Mutations in a minibinder against immunity protein Imm1

Target, Imm1 from Eubacteriales (possibly one domain of the protein): MLVCANNGNFPANDKDELKTALNAACGEIWLGEGTDSYPCMAILCCEDGASINYFESEGGTAYVSIGDKTRHGTIDVNIDGEVYQLSRGQIVPEEKILEIAEAFMNEMKLPECVEWEKI

Starting binder, 93 residues: NPPMSRKDLLAVIYAFLNILVDPDSTFGDALEIIDFYASRHGREFLDFLDRVLDLYERRGLYDGFSDDQLRLARDIVAEVRRRRAAVEAAERQ

Backbone model:
Amino acid sequence: MLVCANNGNFPANDKDELKTALNAACGEIWLGEGTDSYPCMAILCCEDGASINYFESEGGTAYVSIGDKTRHGTIDVNIDGEVYQLSRGQIVPEEKILEIAEAFMNEMKLPECVEWEKI
Amino acid sequence: NPPMSRKDLLAVIYAFLNILVDPDSTFGDALEIIDFYASRHGREFLDFLDRVLDLYERRGLYDGFSDDQLRLARDIVAEVRRRRAAVEAAERQ
């Protein structure tokens, strides 16, 4: 699997490599078998954790992570000079990020360890 | 029309979130983005954006919006649906 970020592309073929790759990755982070492959996952990091988008196929079904549904409003994040606004309810806690990424790395399908909203 | 890239899909999701929550946004800001993606991806883009806007509504994004923000949101939804209907009509011949 490949961790693609604004500062480079990092191979990840086991949990230790994945952790190293995620720690090295800066900006907008993409997980997949390549730079344009499906399924793929975008990880948008913020202080509270991350918002995660999953894309099943080209032109196909997309998902967004569900975190704490009781959280309202948005949070601004700066990712490589670009400001994104993320819904607070989409944010999964930081400790869940590696678990979700590892599940995706191992099975190359929608991780079941977190809830998803279909777009 | 070529399919949307993964970066295009992500950009559409969050560009419209930014437009909807920023009180200084205008309908022209939204149209610029709609025109850009619709010219390149046609119906695929319009269908995806409609689903994105529906998601934001279902999740209560509009709770606490001003009257101006609500009007903008409705105008964007109406424009996307109008363009979808036009494309569908053209495809039926």
């Amino acid at each position: 699997m490949l961790v693609c970020a604004n500062n480079g592309n990092f191979p990840a073929n086991d949990k230790d490599e994945l952790k190293t790759a995620l720690n090295a990755a800066c900006g907008e982070i993409w997980l997949g078998e390549g730079t344009d492959s499906y399924p793929c996952m975008a990880i948008l990091c913020c202080e509270d954790g991350a918002s995660i988008n999953y894309f099943e196929s080209e032109g196909g079904t997309a998902y967004v992570s569900i975190g704490d549904k009781t959280r309202h409003g948005t949070i601004d994040v700066n990712i490589d000079g670009e400001v994104y606004q993320l819904s607070r309810g989409q944010i999964v806690p930081e400790e869940k990020i590696l678990e979700i990424a590892e599940a995706f790395m191992n099975e190359m399908k929608l991780p079941e360890c977190v809830e998803w909203e279909k777009i | 029309n070529p399919p949307m890239s993964r970066k295009d899909l992500l950009a559409v999701i969050y560009a419209f979130l930014n437009i909807l929550v920023d009180p200084d946004s205008t309908f022209g800001d939204a149209l610029e983005i709609i025109d850009f993606y619709a010219s390149r991806h046609g119906r695929e883009f319009l269908d995806f954006l409609d689903r994105v806007l529906d998601l934001y509504e279902r999740r209560g994004l509009y709770d606490g919006f001003s009257d101006d923000q609500l009007r903008l949101a409705r105008d964007i939804v109406a424009e996307v649906r109008r363009r979808r209907a036009a494309v569908e009509a053209a495809e039926r011949q």

The site consisted mainly of the target's strands and adjoining loops. The binder's first helix lay across target Trp30, Leu44, Asn53, Phe55 and Tyr84 to Leu86, while its third helix met the target's C-terminal Glu117 and Ile119. All structures and binding changes here were computed by a predictive model, not measured. Each candidate was made from, and compared with, the best design so far, called the reference.

Candidate 1. With methionine in place of Arg6 and isoleucine in place of Leu10, computed binding went down sharply. Arg6 had hydrogen-bonded to the target backbone at Gly34 and Thr35; methionine stayed against target Trp30 but could not make those bonds. Isoleucine, which branches closer to the backbone than leucine, reached target Ile79 but lost Glu28 and Ala42. The starting design remained the reference.

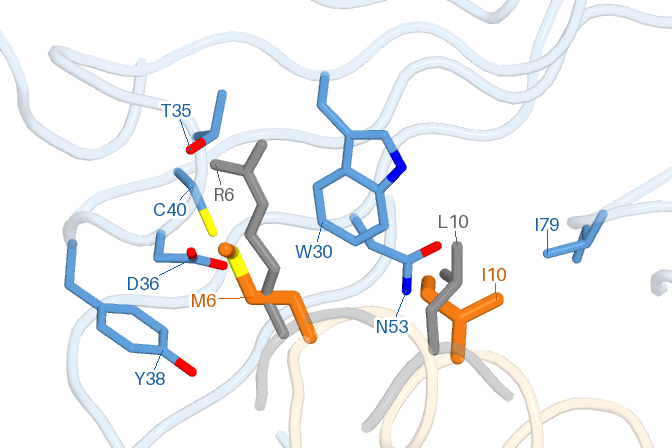
Methionine at binder position 6 and isoleucine at 10 near target Trp30, Thr35 and Asn53, with old side chains gray, new ones orange and target residues blue. Each close-up shows one of several predicted models, with close polar atoms joined by dashes; some don't hold up in repeat predictions, and the text doesn't count them.

Candidate 2. Leucine in place of Arg6, together with phenylalanine in place of Tyr14, was predicted to be very harmful. Tyr14 had rested against target Leu44, Tyr84 and Leu86 while hydrogen-bonding to Ser51, Asn53 and Gln90. Both mutations removed hydrogen-bonding groups, but the model could not place this binder reliably, so the new contacts were unknown.

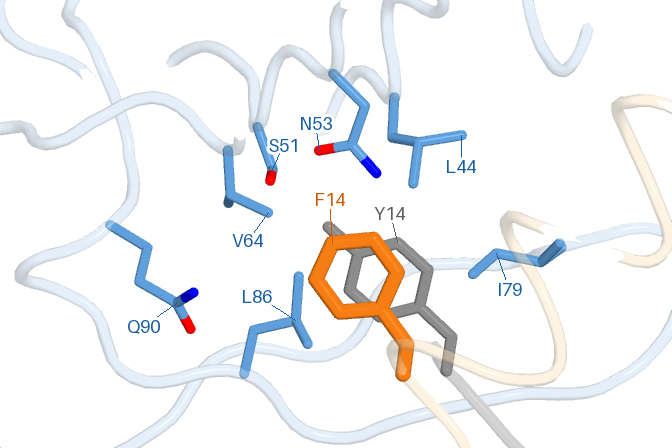
Phenylalanine in place of binder Tyr14, with target Leu44, Ser51, Asn53 and Gln90.

Candidate 3. Arginine in place of Tyr14 sent computed binding down. It formed a salt bridge with target Glu28 and a hydrogen bond with Tyr84, but gave up the ring's contacts with Leu44 and Leu86 and the tyrosine's hydrogen bonds. Binder Leu10 also lost target Ala42 and Asn53. A flexible, charged chain apparently suited this partly hydrophobic spot less well than tyrosine.

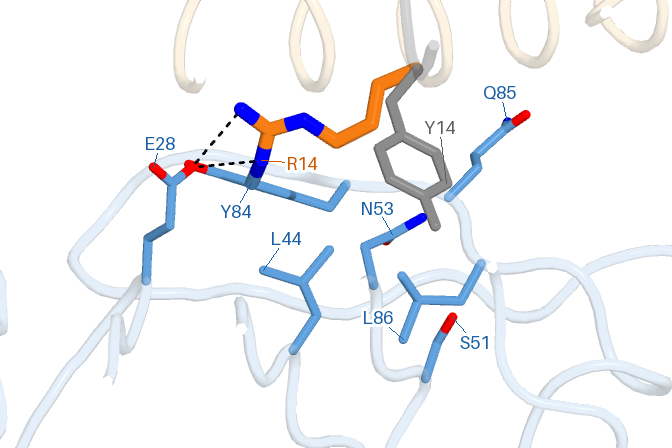
Arginine in place of binder Tyr14, with target Glu28, Leu44, Tyr84 and Leu86.

Candidate 4. For leucine in place of Arg6 and threonine in place of Tyr14, computed binding went far down. The binder's placement was again too uncertain to read contacts. Threonine has a hydroxyl but is probably too short to reach the tyrosine's partners, although the leucine might also have been responsible.

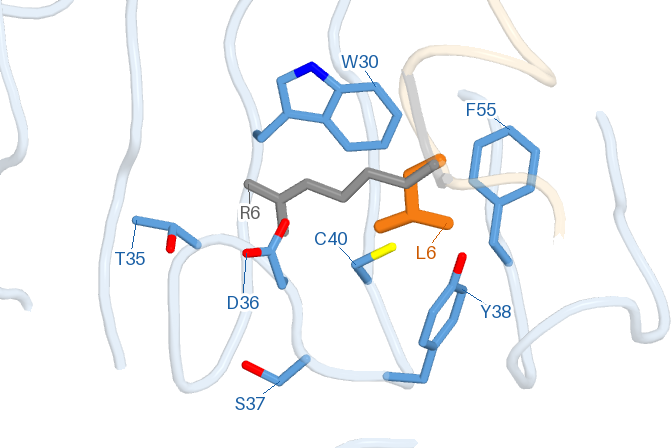
Leucine in place of binder Arg6, overlaid on the reference pose, with target Trp30, Thr35 and Tyr38.

Candidate 5. Histidines in place of Val21 and Leu61 were predicted to be harmless, though no help. His21 touched target Gln85 as valine had, and His61 reached target Ser87 from a loop position that had lacked a steady partner. Meanwhile, binder Leu17 lost target Leu86 and binder Asn18 fitted less closely against Gln85, so gains and losses may have cancelled. Neither histidine was kept.

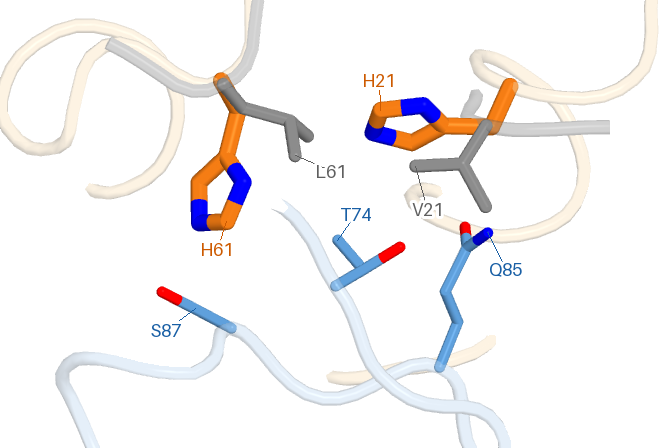
Histidines in place of binder Val21 and Leu61, with target Thr74, Gln85 and Ser87.

Candidate 6. Glutamate in place of Leu10 and proline in place of Val21 brought computed binding steeply down. No dependable arrangement of the complex emerged. Leu10 had nestled among target Trp30, Ala42, Leu44 and Phe55, where glutamate would probably bury a charge close to the target's acidic Glu28. Proline, which lacks a backbone NH, could also have disturbed the helix at position 21.

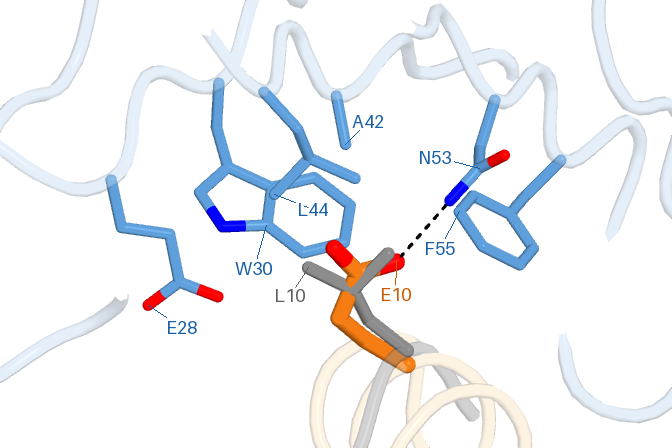
Glutamate in place of binder Leu10, with target Glu28, Trp30, Leu44 and Phe55.

Candidate 7. Methionine in place of Arg6, this time alone, was predicted to be harmful. It touched target Trp30, Asp36, Tyr38 and Cys40, but nothing replaced the arginine's hydrogen bonds to that loop. The drop was smaller than in candidate 1, suggesting that isoleucine at position 10 had carried a cost of its own there.

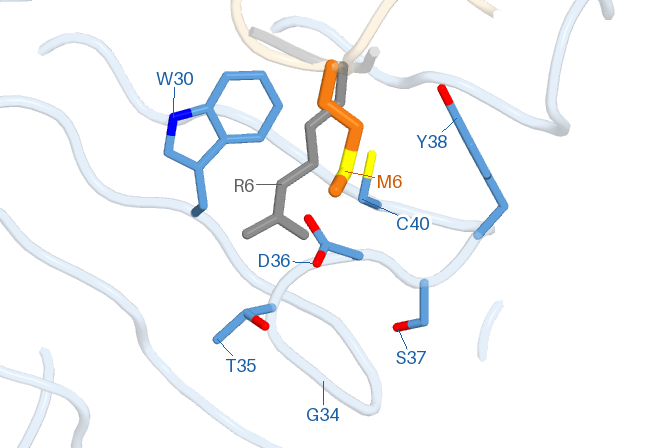
Methionine in place of binder Arg6, with target Trp30, Gly34, Thr35 and Tyr38.

Candidate 8. Computed binding went up with phenylalanine in place of Leu55 and aspartate in place of Gly64. The larger ring kept the leucine's contacts with target Glu117 and Ile119 and extended to Val64, plausibly covering more hydrophobic surface. Binder Arg51 moved its hydrogen bond from the backbone of target Ile119 to that of Gly59. Binder Asp64 had no lasting contact with the target, but an indirect contribution could not be excluded. This candidate became the reference.

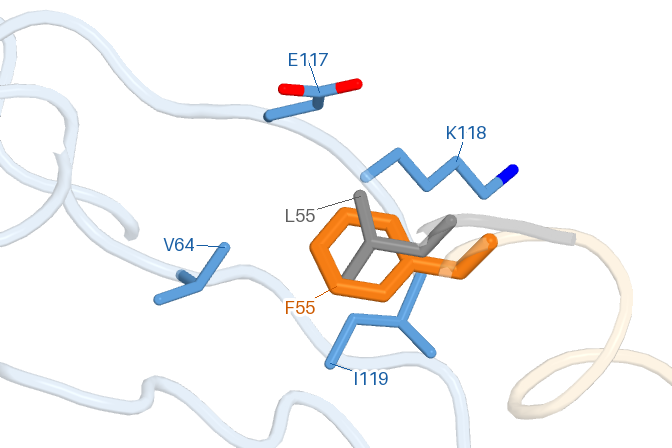
Phenylalanine in place of binder Leu55, with target Val64, Glu117 and Ile119.

Candidate 9. Arginine in place of Lys7 and lysine in place of Leu17 were jointly predicted to be helpful. Arg7 preserved the salt bridge to target Glu28, though not the contact with Trp30. Lys17 still lay against target Gln85 and added hydrogen bonds to its backbone and to Ser87. A long chain ending in a donor seemed to suit this polar strand, although neither mutation was tested alone. Both passed into the new reference.

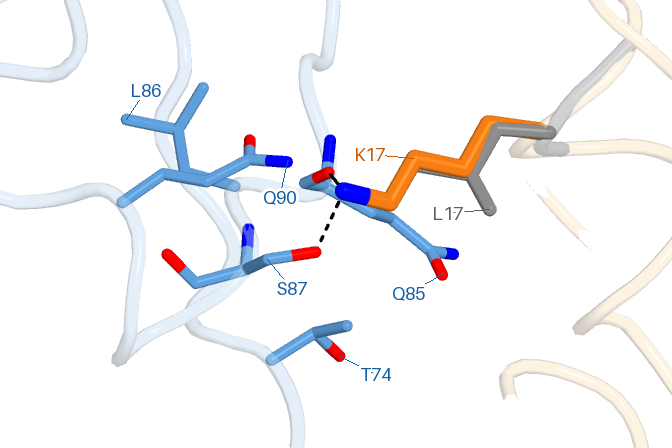
Lysine in place of binder Leu17, with target Gln85, Leu86 and Ser87.

Candidate 10. With isoleucine in place of Leu9 and phenylalanine in place of Lys17, computed binding went down markedly. Ile9 kept the same target neighbours, Phe55 and Gly60. Phe17 leaned on target Thr74, Gln85 and Leu86 but could not reproduce the lysine's hydrogen bonds, and binder Ile13 lost target Phe55. The missing bonds were a plausible cause, though either mutation could have contributed.

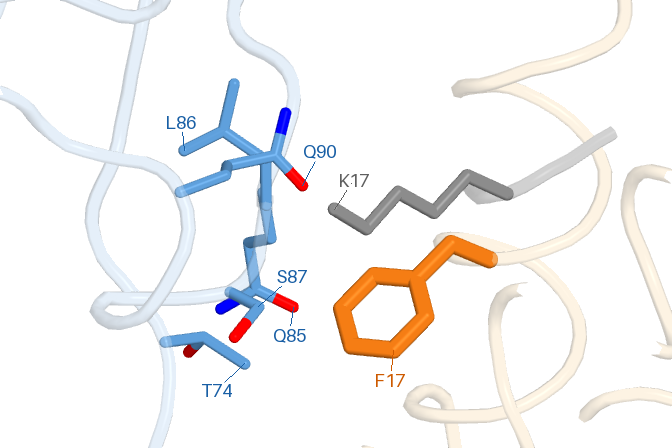
Phenylalanine in place of binder Lys17, with target Thr74, Gln85 and Leu86.

Candidate 11. The pairing of glutamate in place of Lys17 and valine in place of Phe48 was predicted to be strongly harmful. Glu17 hydrogen-bonded to the backbone of target Ser87 but lost Gln85, as might be expected when an acceptor replaces a donor to a backbone carbonyl. The smaller Val48 no longer reached target Gly60, and binder Arg6 lost its bond to target Gly34.

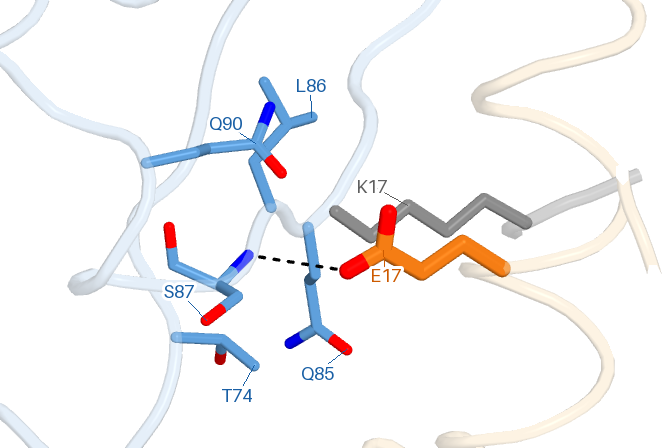
Glutamate in place of binder Lys17, with target Gln85, Leu86 and Ser87.

Candidate 12. Methionine in place of Leu9 and lysine in place of Arg51 took computed binding down. Met9 kept target Phe55 and exchanged Gly60 for Tyr38, Glu58 and Gly59. Lys51 only grazed target Ile119, abandoning the arginine's hydrogen bond to the Gly59 backbone, and binder Phe48 lost target Gly60. Keeping the positive charge at 51 had not preserved the hold on this loop.

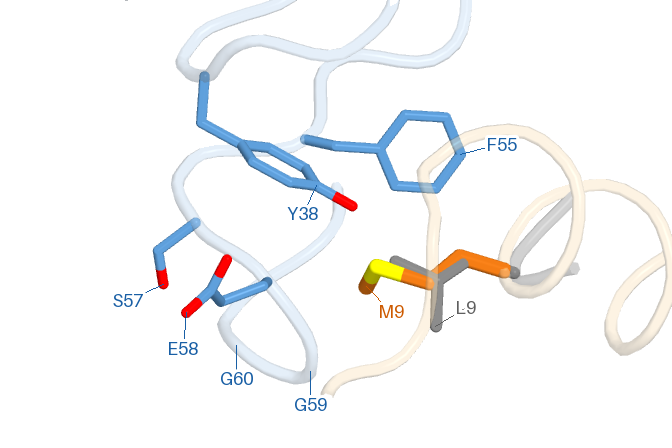
Methionine in place of binder Leu9, with target Tyr38, Phe55, Glu58 and Gly59.

Candidate 13. Glycine in place of Ser5, combined with valine in place of Ile13, was predicted to be harmful. Position 5 had only faint contact with target Asp36 and Tyr38 either way. Valine, one carbon shorter than isoleucine, lost target Phe55 and merely brushed Asn53. That gap may have mattered, as may the loss of a serine able to cap the first helix.

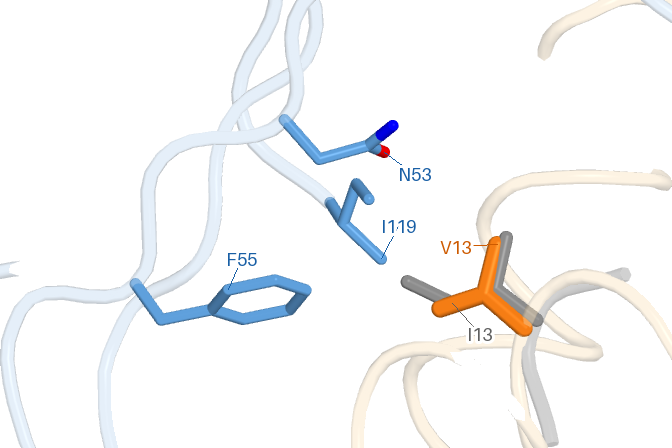
Valine in place of binder Ile13, with target Asn53, Phe55 and Ile119.

Candidate 14. Lysine in place of Arg6 and serine in place of Arg7 drove computed binding far down. Lys6 retained most of the arginine's contacts, including the hydrogen bond to the target's Thr35 backbone, but lost Gly34. Ser7 scarcely reached target Trp30, and the salt bridge to Glu28 disappeared. Losing a positive charge beside this acidic region was a likely contributor.

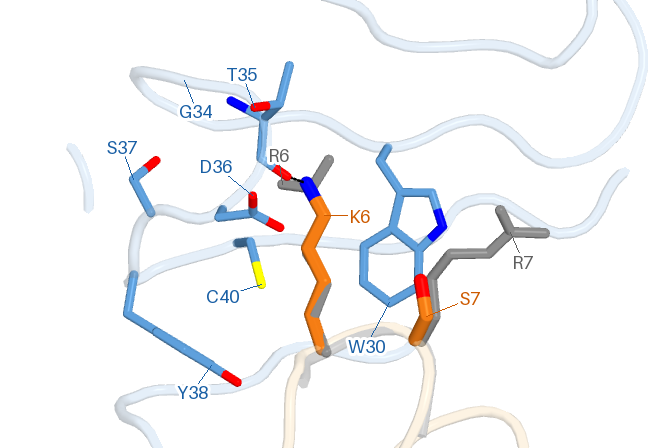
Lysine and serine in place of binder Arg6 and Arg7, with target Trp30, Gly34, Thr35 and Asp36.

Candidate 15. With proline in place of Arg6, computed binding went up. Its ring sat against target Trp30, Asp36, Tyr38, Cys40 and Phe55. Binder Arg7 left target Glu28 to take over the hydrogen bond to the Thr35 backbone and form a salt bridge with Asp36, while binder Tyr14 lost its bond to target Asn53. Proline is well tolerated at the start of a helix, and here it probably filled the aromatic patch while leaving the loop to Arg7. The methionine and leucine variants, which still had Lys7, had lacked that neighbour. This candidate became the reference.

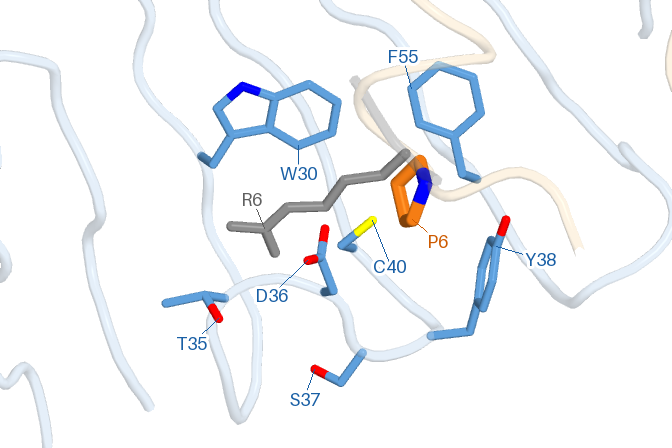
Proline in place of binder Arg6, with target Trp30, Asp36, Tyr38 and Phe55.

Candidate 16. Lysine in place of Leu9 and aspartate in place of Asn18 left computed binding about level. Lys9 stayed against target Phe55 and hydrogen-bonded to Tyr38 and the backbone of Ser57 and Glu58. Asp18 bonded to target Gln85 but lacked the asparagine's bonds to the Val83 and Gln85 backbone, and binder Arg51 let go of target Gly59 and Gly60. The exchange appeared roughly even, and the reference stood.

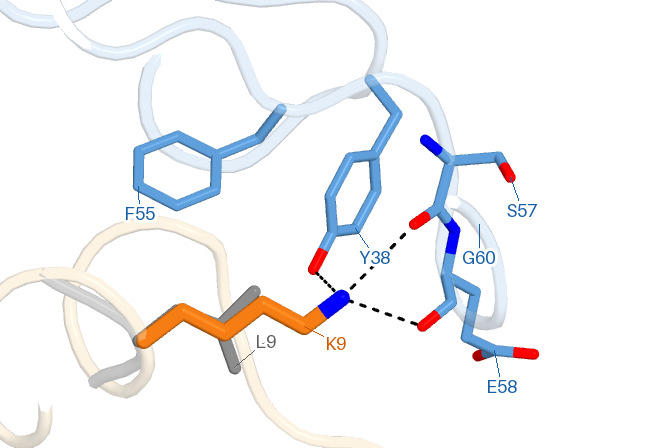
Lysine in place of binder Leu9, with target Tyr38, Phe55, Ser57 and Glu58.

The best design was candidate 15, carrying Pro6, Arg7, Lys17, Phe55 and Asp64. Its computed binding was far above that of the starting design, and its interface was predicted with confidence.

Final binder: NPPMSPRDLLAVIYAFKNILVDPDSTFGDALEIIDFYASRHGREFLDFLDRVLDFYERRGLYDDFSDDQLRLARDIVAEVRRRRAAVEAAERQ

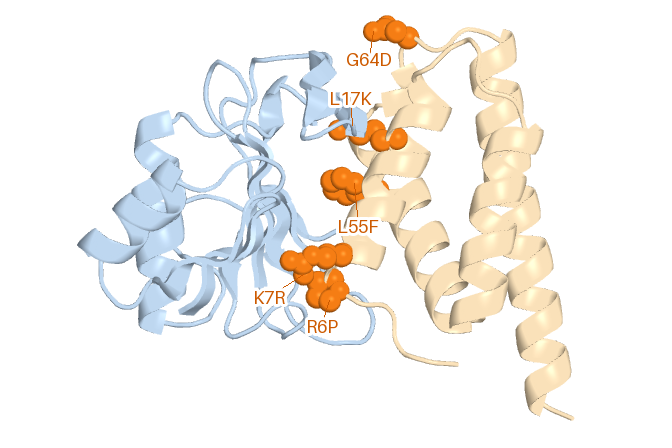
The final complex, with the target pale blue, the binder pale orange and side chains that differ from the start as orange spheres.

Overall, the predictions favored a hydrophobic and aromatic centre on the first helix: binder Leu10 among target Trp30, Ala42, Leu44 and Phe55, binder Ile13 against target Phe55, and binder Tyr14 against target Leu44, Tyr84 and Leu86. Around it they favored donors that reached the target backbone, namely binder Arg7 at Thr35, Lys17 and Asn18 along Val83 to Gln85, and Arg51 at Gly59 and Gly60. Proline was preferred at binder position 6 with arginine beside it. On the third helix, the favored design laid an aromatic ring from position 55 over target Val64 and Ile119, and paired binder Arg59 with target Glu117.

The predictions argued against methionine at binder position 6 and arginine at 14. On the weaker evidence of paired mutations, they also disfavored glutamate or isoleucine at 10, smaller side chains at 7, 13, 14 and 48, an aromatic or acidic residue at 17, and lysine at 51. Binder positions 9, 18, 21 and 61 tolerated some polar replacements, without predicted gain.